Side-chain recognition between a minibinder and a Sutterella nucleotidyl transferase domain

The target, from a Sutterella nucleotidyl transferase domain-containing protein: MRAMLLCAGEGRRLRPLTQLYPKPLTTIGGVPLAVRQILALKRAGITEIVVNAAYGARILQAELGDGSRWGVHLVWSVEGHTAAEALETRGGIVRALPLLMAGSEDGAFIVAAGDIATDYDYAALAEQAQSLSASGDWAHLVMVANPTFHPQGDFRLVNGRIARRDAVGGEILTYASLAAFHPQLFAGLHADRAPLFPWMFEALDAGRVSGERLVGRWANVGTLEELARAEDLFAAAGAA

The starting minibinder, 79 residues long: MSKEFSFKILEAAFKNYRYWIRKMESDDGKDYILKAFDDLLKYLLEKAENEEQKKELKKRYEKRRQELLEFFEEKKRER

This is the structural model for those sequences.
């Protein structure tokens, strides 16, 4: 099983911090966000990790290297070196798809944002990824309670199914930027610059997307204010 | 912005800049880091609710800025 770690974002709202280095290298408790995610994936037995990069790619590669410091193997999918060259989430996944599919017989994989902090258990997501071929689902999304910066949420979670906000039942929640995908979802696509949404609504409407509510801590470190909150939430000890 | 929260933002930024200074192989980013930290103070003063908060922010800022300068000097001596 392979995972993709999304590290191509610029993080402009974290300026001035991100003017020197890419957002995934922002630290909480002295540990870069990307390293926190790498260690969490390793704890779940996921040691083959595809990392995409664009803005600050050289710095990111210099800091993370081949992943051997953490007992993992990082495979790089470099989209460019500027924010303008980033392919966004769908584009980046499609570009990396051959690398991601090599990790399992049916080609299923995990995608995680490199710029969030969480104690989510990736072993659970790996089980969902392994189940996609048998279930006929194309994706499994991890959802969180709506954060203060996104009170309207993204999608409903209704009896384990992801649905549009205007559907009936369940809760409206925010996408945690953690998912399992079957490669069929991306079949026939070119690696053009594209986000997952609104394109992925077709899969939601077809009933091909399952989901879960994250139990535990989660923070999207998008502003200096959110960074300070994340320090409180995750900082049990000082810098390592 | 509350007093306590503004102090936490200053501290989080300081810890991140300290981490980066430890990883630097040269002084090329020094002026940029110090400028960015100075700009953070300007931002926090603009969001401060009263003069007591501003005075305390300036005090905490000066202490942390001096610590960043000391880290740069320590890193320079390790060469």
């Amino acid at each position: 099983m392979r995972a993709m770690l999304l590290c191509a974002g610029e993080g402009r709202r974290l300026r001035p911090l991100t003017q020197l280095y890419p957002k995934p290298l922002t630290t909480i408790g002295g540990v870069p966000l990307a390293v926190r995610q790498i260690l969490a994936l390793k704890r779940a037995g996921i040691t083959e990790i595809v990392v995409n990069a664009a803005y600050g790619a050289r710095i990111l590669q210099a800091e993370l290297g081949d992943g051997s410091r953490w007992g993992v193997h990082l495979v790089w999918s470099v989209e460019g070196h500027t924010a303008a060259e980033a392919l966004e989430t769908r584009g980046g996944i499609v570009r990396a798809l051959p690398l991601l599919m090599a990790g399992s017989e049916d080609g299923a994989f995990i995608v995680a944002a490199g710029d969030i902090a969480t104690d989510y258990d990736y072993a659970a997501l790996a089980e969902q990824a392994q189940s996609l071929s048998a279930s006929g689902d194309w994706a499994h999304l991890v959802m969180v309670a709506n954060p203060t910066f996104h009170p309207q949420g993204d999608f409903r979670l209704v009896n384990g199914r992801i649905a549009r906000r205007d559907a009936v039942g369940g809760e409206i929640l925010t996408y945690a930027s953690l998912a399992a995908f079957h490669p069929q979802l991306f079949a026939g696509l070119h690696a053009d610059r594209a986000p997952l949404f609104p394109w992925m609504f077709e899969a939601l409407d077809a009933g091909r997307v399952s989901g879960e509510r994250l139990v535990g801590r989660w923070a999207n470190v998008g502003t200096l204010e959110e960074l300070a909150r994340a320090e409180d939430l995750f900082a049990a000890a000082g810098a390592a | 912005m509350s007093k306590e929260f503004s102090f936490k933002i200053l501290e989080a930024a300081f810890k991140n800049y300290r981490y980066w200074i430890r990883k630097m192989e040269s002084d090329d980013g020094k002026d940029y880091i110090l400028k960015a930290f100075d700009d953070l103070l300007k931002y926090l003063l603009e969001k401060a609710e009263n003069e007591e908060q501003k005075k305390e922010l300036k005090k905490r800022y000066e202490k942390r800025r001096q610590e960043l300068l000391e880290f740069f000097e320590e890193k320079k001596r390790e060469r």

The site on the target combined a largely nonpolar patch (Pro16, Leu17, Leu20 and Tyr21) with a helix bearing Leu224, Leu227 and Ala228 among the acids Glu225, Glu231 and Asp232. Thr27, in a loop, and Glu63 extended this surface. The binder's first helix spanned the site, while its second met target Pro16, Leu20 and Glu225. All structures and outcomes described here were computed, not measured. Each mutant was made from the best design so far and compared with it, and mutations were carried forward only where stated.

1. L40A, in the binder's second helix, left the modelled interface about the same. The leucine had only grazed target Leu224, and alanine made no lasting contact, while binder Ile9 picked up target Ala228. The larger side chain apparently contributed little in this setting.

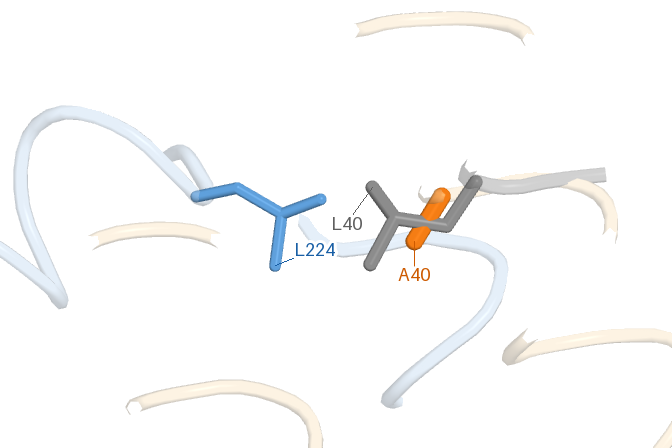
L40A beside target Leu224, with the old side chain in gray, the new one in orange and the target in blue. Throughout, dashed lines are the polar contacts of just the one model drawn; the description keeps to bonds found in a majority of the models.

2. With I9Y, in the first helix, the modelled interface deteriorated sharply. The isoleucine had rested against target Leu224 and Glu225, whereas the mutant could not be placed reliably on the target. A tyrosine ring was probably too large for the space between the helices.

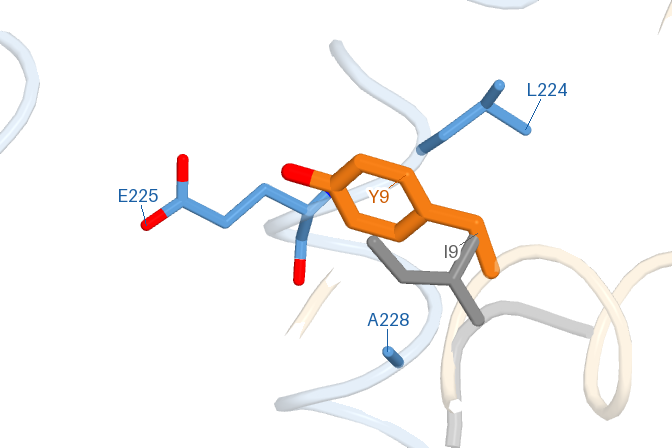
I9Y with target Leu224, Glu225 and Ala228.

3. K8I also caused a large deterioration. The lysine, on the first helix, had lain against target Asp232 and formed a salt bridge with it. Isoleucine cannot pair with a carboxylate, which may explain why no dependable bound arrangement emerged.

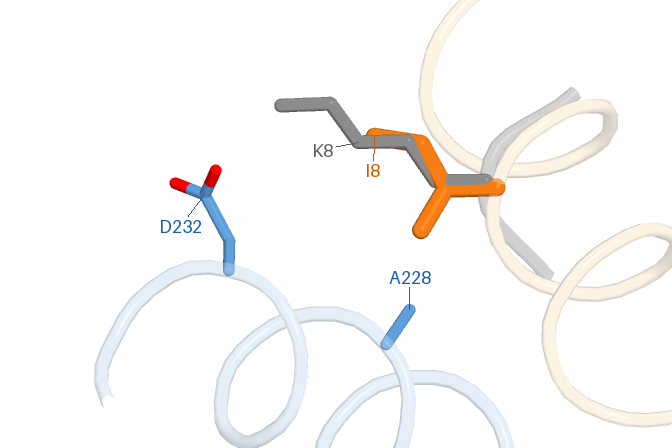
K8I with target Ala228 and Asp232.

4. A36N greatly improved the modelled interface and was carried forward. Alanine, on the second helix, had simply touched target Pro16. Asparagine kept that contact, reached target Leu20 and hydrogen-bonded to the Pro16 backbone, whose carbonyl is a natural partner for a side-chain amide. Elsewhere, binder Ala13 met target Leu17, binder Tyr17 met target Leu20, and binder Lys15 formed a salt bridge with target Glu231, although binder Phe5 left target Ala228. The new hydrogen bond plausibly helped seat both helices.

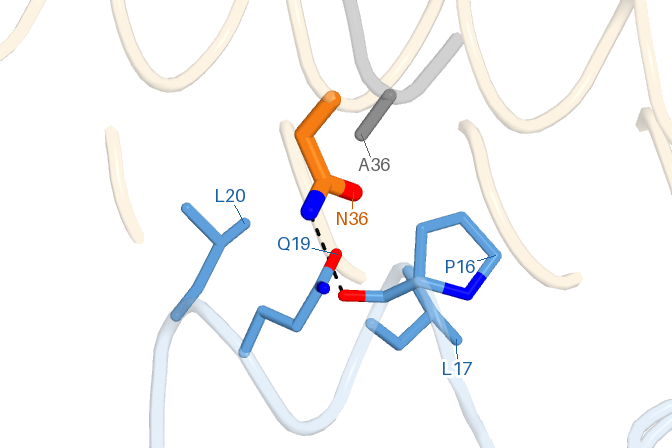
A36N with target Pro16, Leu17, Gln19 and Leu20.

5. The modelled interface deteriorated with A13L, in the first helix. Leucine touched target Leu17, as alanine had. Despite gains elsewhere, including a hydrogen bond from binder Tyr32 to target Gln19, binder Lys15 lost its salt bridge and binder Asn16 lost a hydrogen bond to target Tyr21. The added bulk may have nudged the helix out of position.

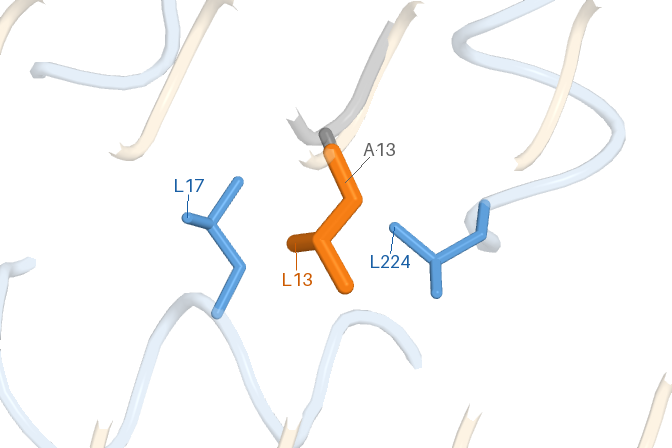
A13L with target Leu17 and Leu224.

6. F5Y made no appreciable difference. Phenylalanine, early in the first helix, had lain against target Glu225 and Arg229. Tyrosine stayed on Arg229 and hydrogen-bonded to it but left Glu225, which also lost its hydrogen bond from binder Tyr43. Gains and losses seemed to cancel, and phenylalanine was retained.

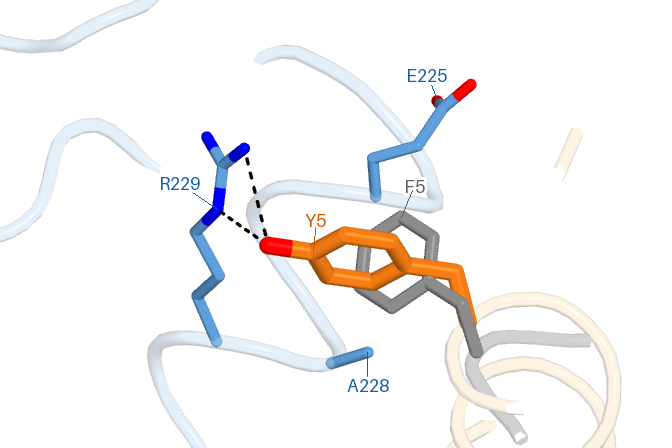
F5Y with target Glu225, Ala228 and Arg229.

7. W20E brought a severe deterioration. From the first helix, tryptophan had covered target Tyr21, Leu25, Ile59 and Glu63; with glutamate, the binder's placement became uncertain. The likely cause was the loss of nonpolar cover, perhaps compounded by a negative charge near target Glu63.

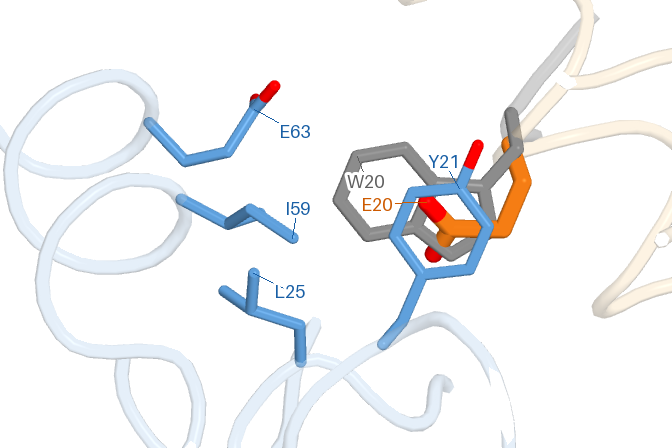
W20E with target Tyr21, Leu25, Ile59 and Glu63.

8. With K23Y, the modelled interface deteriorated markedly. The lysine, late in the first helix, had formed a salt bridge with target Glu63 despite the nearby positive charge of target Arg69. Tyrosine still touched Glu63 but could not pair with its charge, and the contacts that binder Ala13, Lys15 and Tyr17 had gained with A36N disappeared. The salt bridge appeared to be worth more than relief from the repulsion.

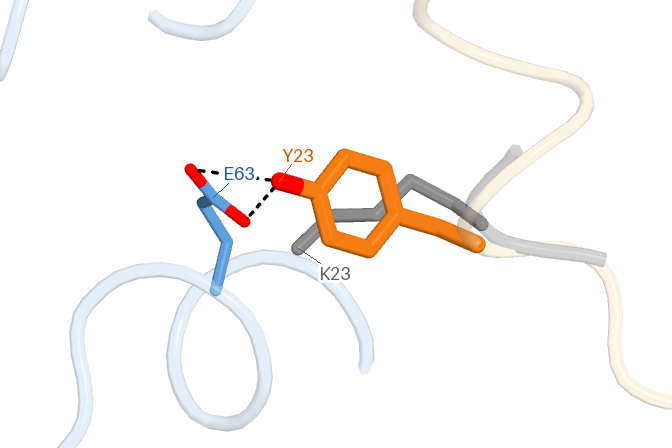
K23Y with target Glu63, the old binder laid onto the new pose.

9. M24Q improved the modelled interface and was kept. Neither residue made a persistent target contact from this loop position just beyond the first helix. Binder Ala12, Asn16 and Trp20 gained contacts with target Glu231, Leu17 and Leu20, respectively, while binder Ala13, Tyr19 and Ile33 lost some packing. These scattered shifts did not clearly explain the result.

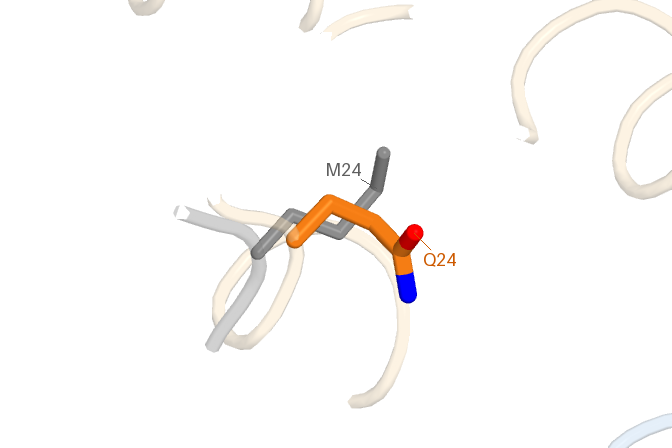
M24Q, with no target residue close enough to be drawn.

10. A13I, K15Y and Y32M together produced a large deterioration. Isoleucine pressed against target Leu17 and Leu224, where alanine had made only glancing contact. Tyrosine at position 15 gave up the salt bridge to target Glu231 and merely brushed target Thr27. Methionine, on the second helix, lay against target Gln19 and Leu20 but lacked the former tyrosine's hydrogen bond to the Gln19 backbone. Crowding and lost polar partners were both plausible causes, and no single mutation could be blamed.

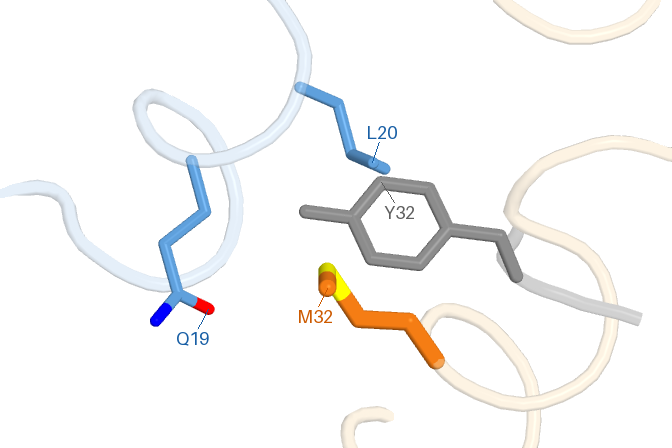
Y32M with target Gln19 and Leu20.

11. The combination of I9V, W20I and K47R improved the modelled interface, and all three were carried forward. Valine held on to target Leu224 and Ala228 but left Glu225. Isoleucine at position 20 retained target Leu20 and Tyr21 while giving up Ile59. Arginine, on the second helix, formed a salt bridge with target Glu225, where lysine had found no steady partner. Binder Tyr19, Ile33 and Tyr43 gained packing, although hydrogen bonds to target Tyr21 and the Gln19 backbone were lost. The new charge pair and the trimmer nonpolar side chains may each have helped, but their effects were not separated.

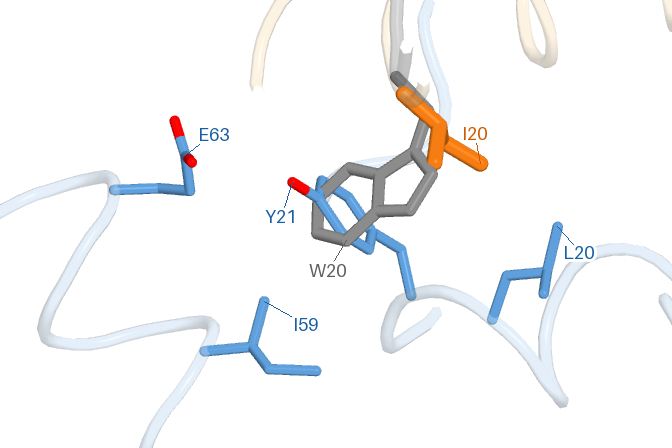
W20I with target Leu20, Tyr21, Ile59 and Glu63.

12. When M1N, F5H and Y19K were combined, the modelled interface deteriorated steeply. Binder Met1 had touched target Glu225, binder Phe5 had covered target Glu225, Ala228 and Arg229, and binder Tyr19 had rested on target Tyr21, Thr27 and Pro32. The mutant had no well-defined placement. More polar side chains probably served these packing roles poorly, though the share of each was unknown.

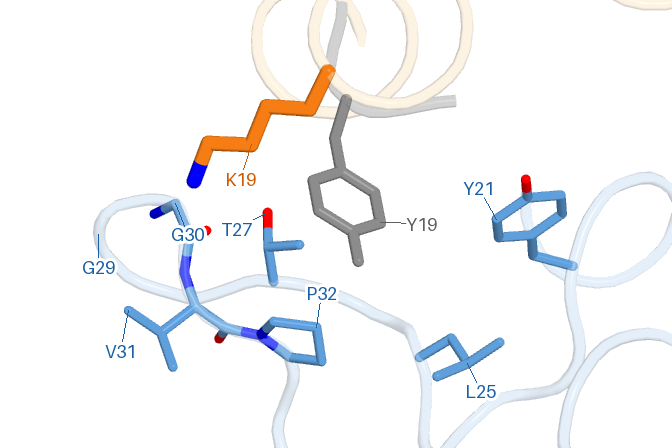
Y19K, the mutant laid onto the earlier design's pose, with target residues including Tyr21, Thr27 and Pro32.

13. After N16Q, the modelled interface was essentially unchanged. Like asparagine, glutamine reached from the middle of the first helix to touch target Leu17 and hydrogen-bond to the side chain and backbone of target Thr27. It also met target Leu227, without evident benefit. The shared amide seemed to matter more than its reach, and asparagine stayed.

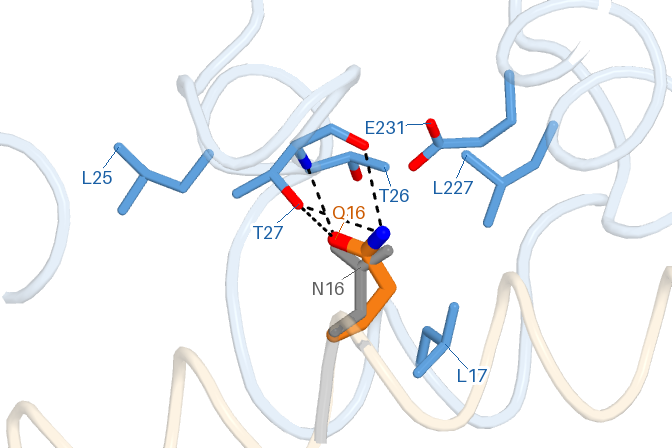
N16Q with target residues including Leu17, Thr27 and Leu227.

14. A13F led to a severe deterioration. Alanine had sat just within reach of target Leu17, Leu224 and Leu227, and with phenylalanine no convincing complex was obtained. Together with the leucine and isoleucine mutants, this suggested that the space, although lined with nonpolar groups, was too tight for a large side chain.

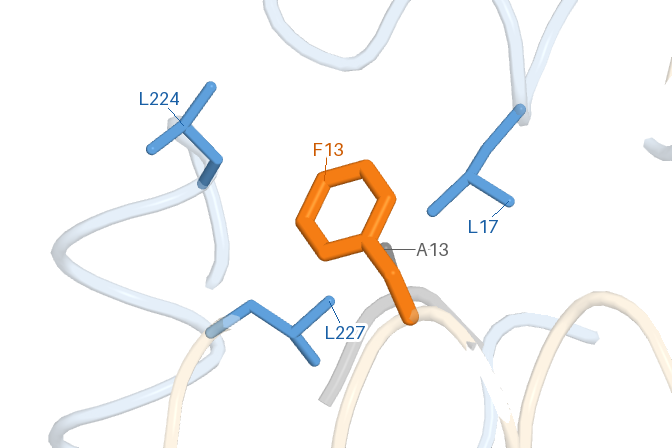
A13F with target Leu17, Leu224 and Leu227.

15. The modelled interface deteriorated greatly with N36L. Leucine touched target Pro16, Gln19 and Leu20 but could not reproduce asparagine's hydrogen bonds to Gln19 and the Pro16 backbone. Farther along the second helix, binder Asp39, Leu40 and Arg47 lost their respective contacts with target Pro16, Leu224 and Glu225. Because leucine and asparagine are similar in size, the result pointed to hydrogen bonding as the anchor for this helix.

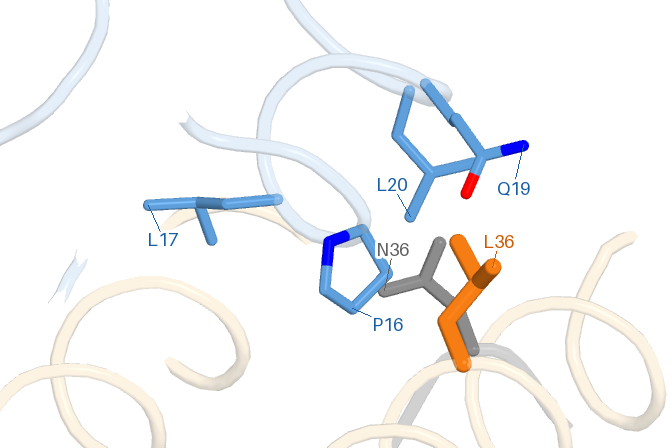
N36L with target Pro16, Leu17, Gln19 and Leu20.

16. F5M, K8R and L40E jointly made the modelled interface deteriorate. Methionine kept only target Arg229 among phenylalanine's partners. Arginine preserved the salt bridge to target Asp232 without lysine's packing, and glutamate touched target Pro16 instead of Leu224. Binder Asn36 also lost its hydrogen bond to the target backbone, and binder Arg47 its salt bridge. These indirect losses may have mattered, but could not be assigned to any one mutation.

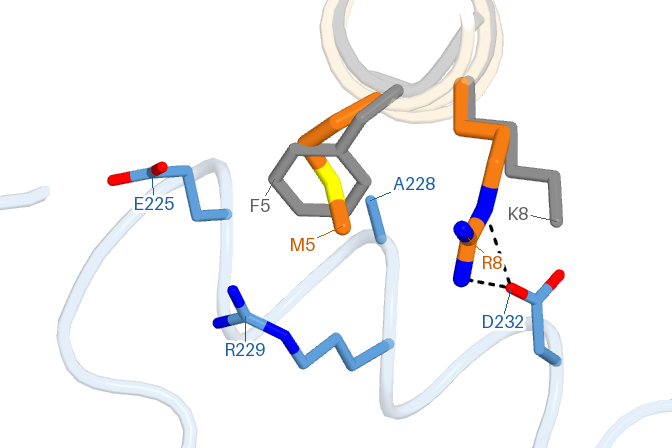
F5M and K8R with target Glu225, Ala228, Arg229 and Asp232.

17. I20T resulted in a large deterioration. Isoleucine had spanned target Leu20 and Tyr21, whereas threonine reached only Tyr21. Binder Asn36 also lost its contact with target Leu20 and its hydrogen bond to target Gln19. Threonine is branched like isoleucine but smaller and polar, so the result, like that of W20E, implied a need for substantial nonpolar surface here.

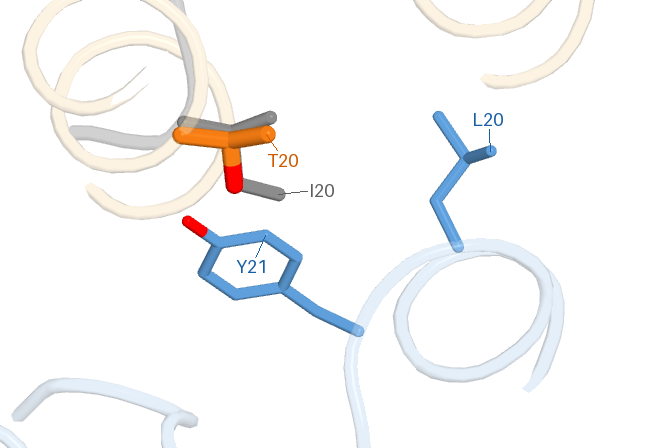
I20T with target Leu20 and Tyr21.

The best design overall was mutant 11, which carried I9V, W20I, M24Q, A36N and K47R. Its modelled interface was confidently predicted and greatly improved over that of the start.

Its sequence: MSKEFSFKVLEAAFKNYRYIIRKQESDDGKDYILKNFDDLLKYLLERAENEEQKKELKKRYEKRRQELLEFFEEKKRER

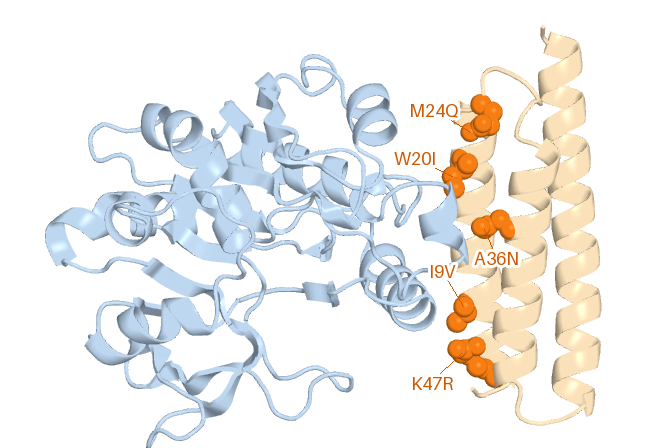
The whole final complex, with the target in pale blue, the binder in pale orange and the side chains that differ from the start as orange spheres.

The predictions favored a binder that covered the target's nonpolar surface and secured it with well-placed polar groups. The clearest preference was for asparagine at binder position 36, hydrogen-bonded to the backbone of target Pro16; alanine and leucine both fared far worse. At binder position 16, either amide side chain served target Thr27. Position 20 called for a sizeable hydrophobic residue, isoleucine or tryptophan, against target Leu20 and Tyr21, and position 9 for valine or isoleucine against target Leu224. Position 13 did best as alanine, position 5 accepted phenylalanine or tyrosine, and glutamine was preferred to methionine at position 24 for no evident structural reason.

Around this core, the predictions favored positive charges facing the target's acids, especially binder Lys8 at target Asp232 and binder Lys23 at target Glu63. Binder Lys15 and Arg47, opposite target Glu231 and Glu225, fitted the same pattern, although they, like the packing residue Tyr19, were varied only in combination. The changes to avoid were added bulk at binder positions 9 and 13, a small polar or acidic residue at 20, and the exchange of a salt bridge or the hydrogen bonds of Asn36 for packing alone.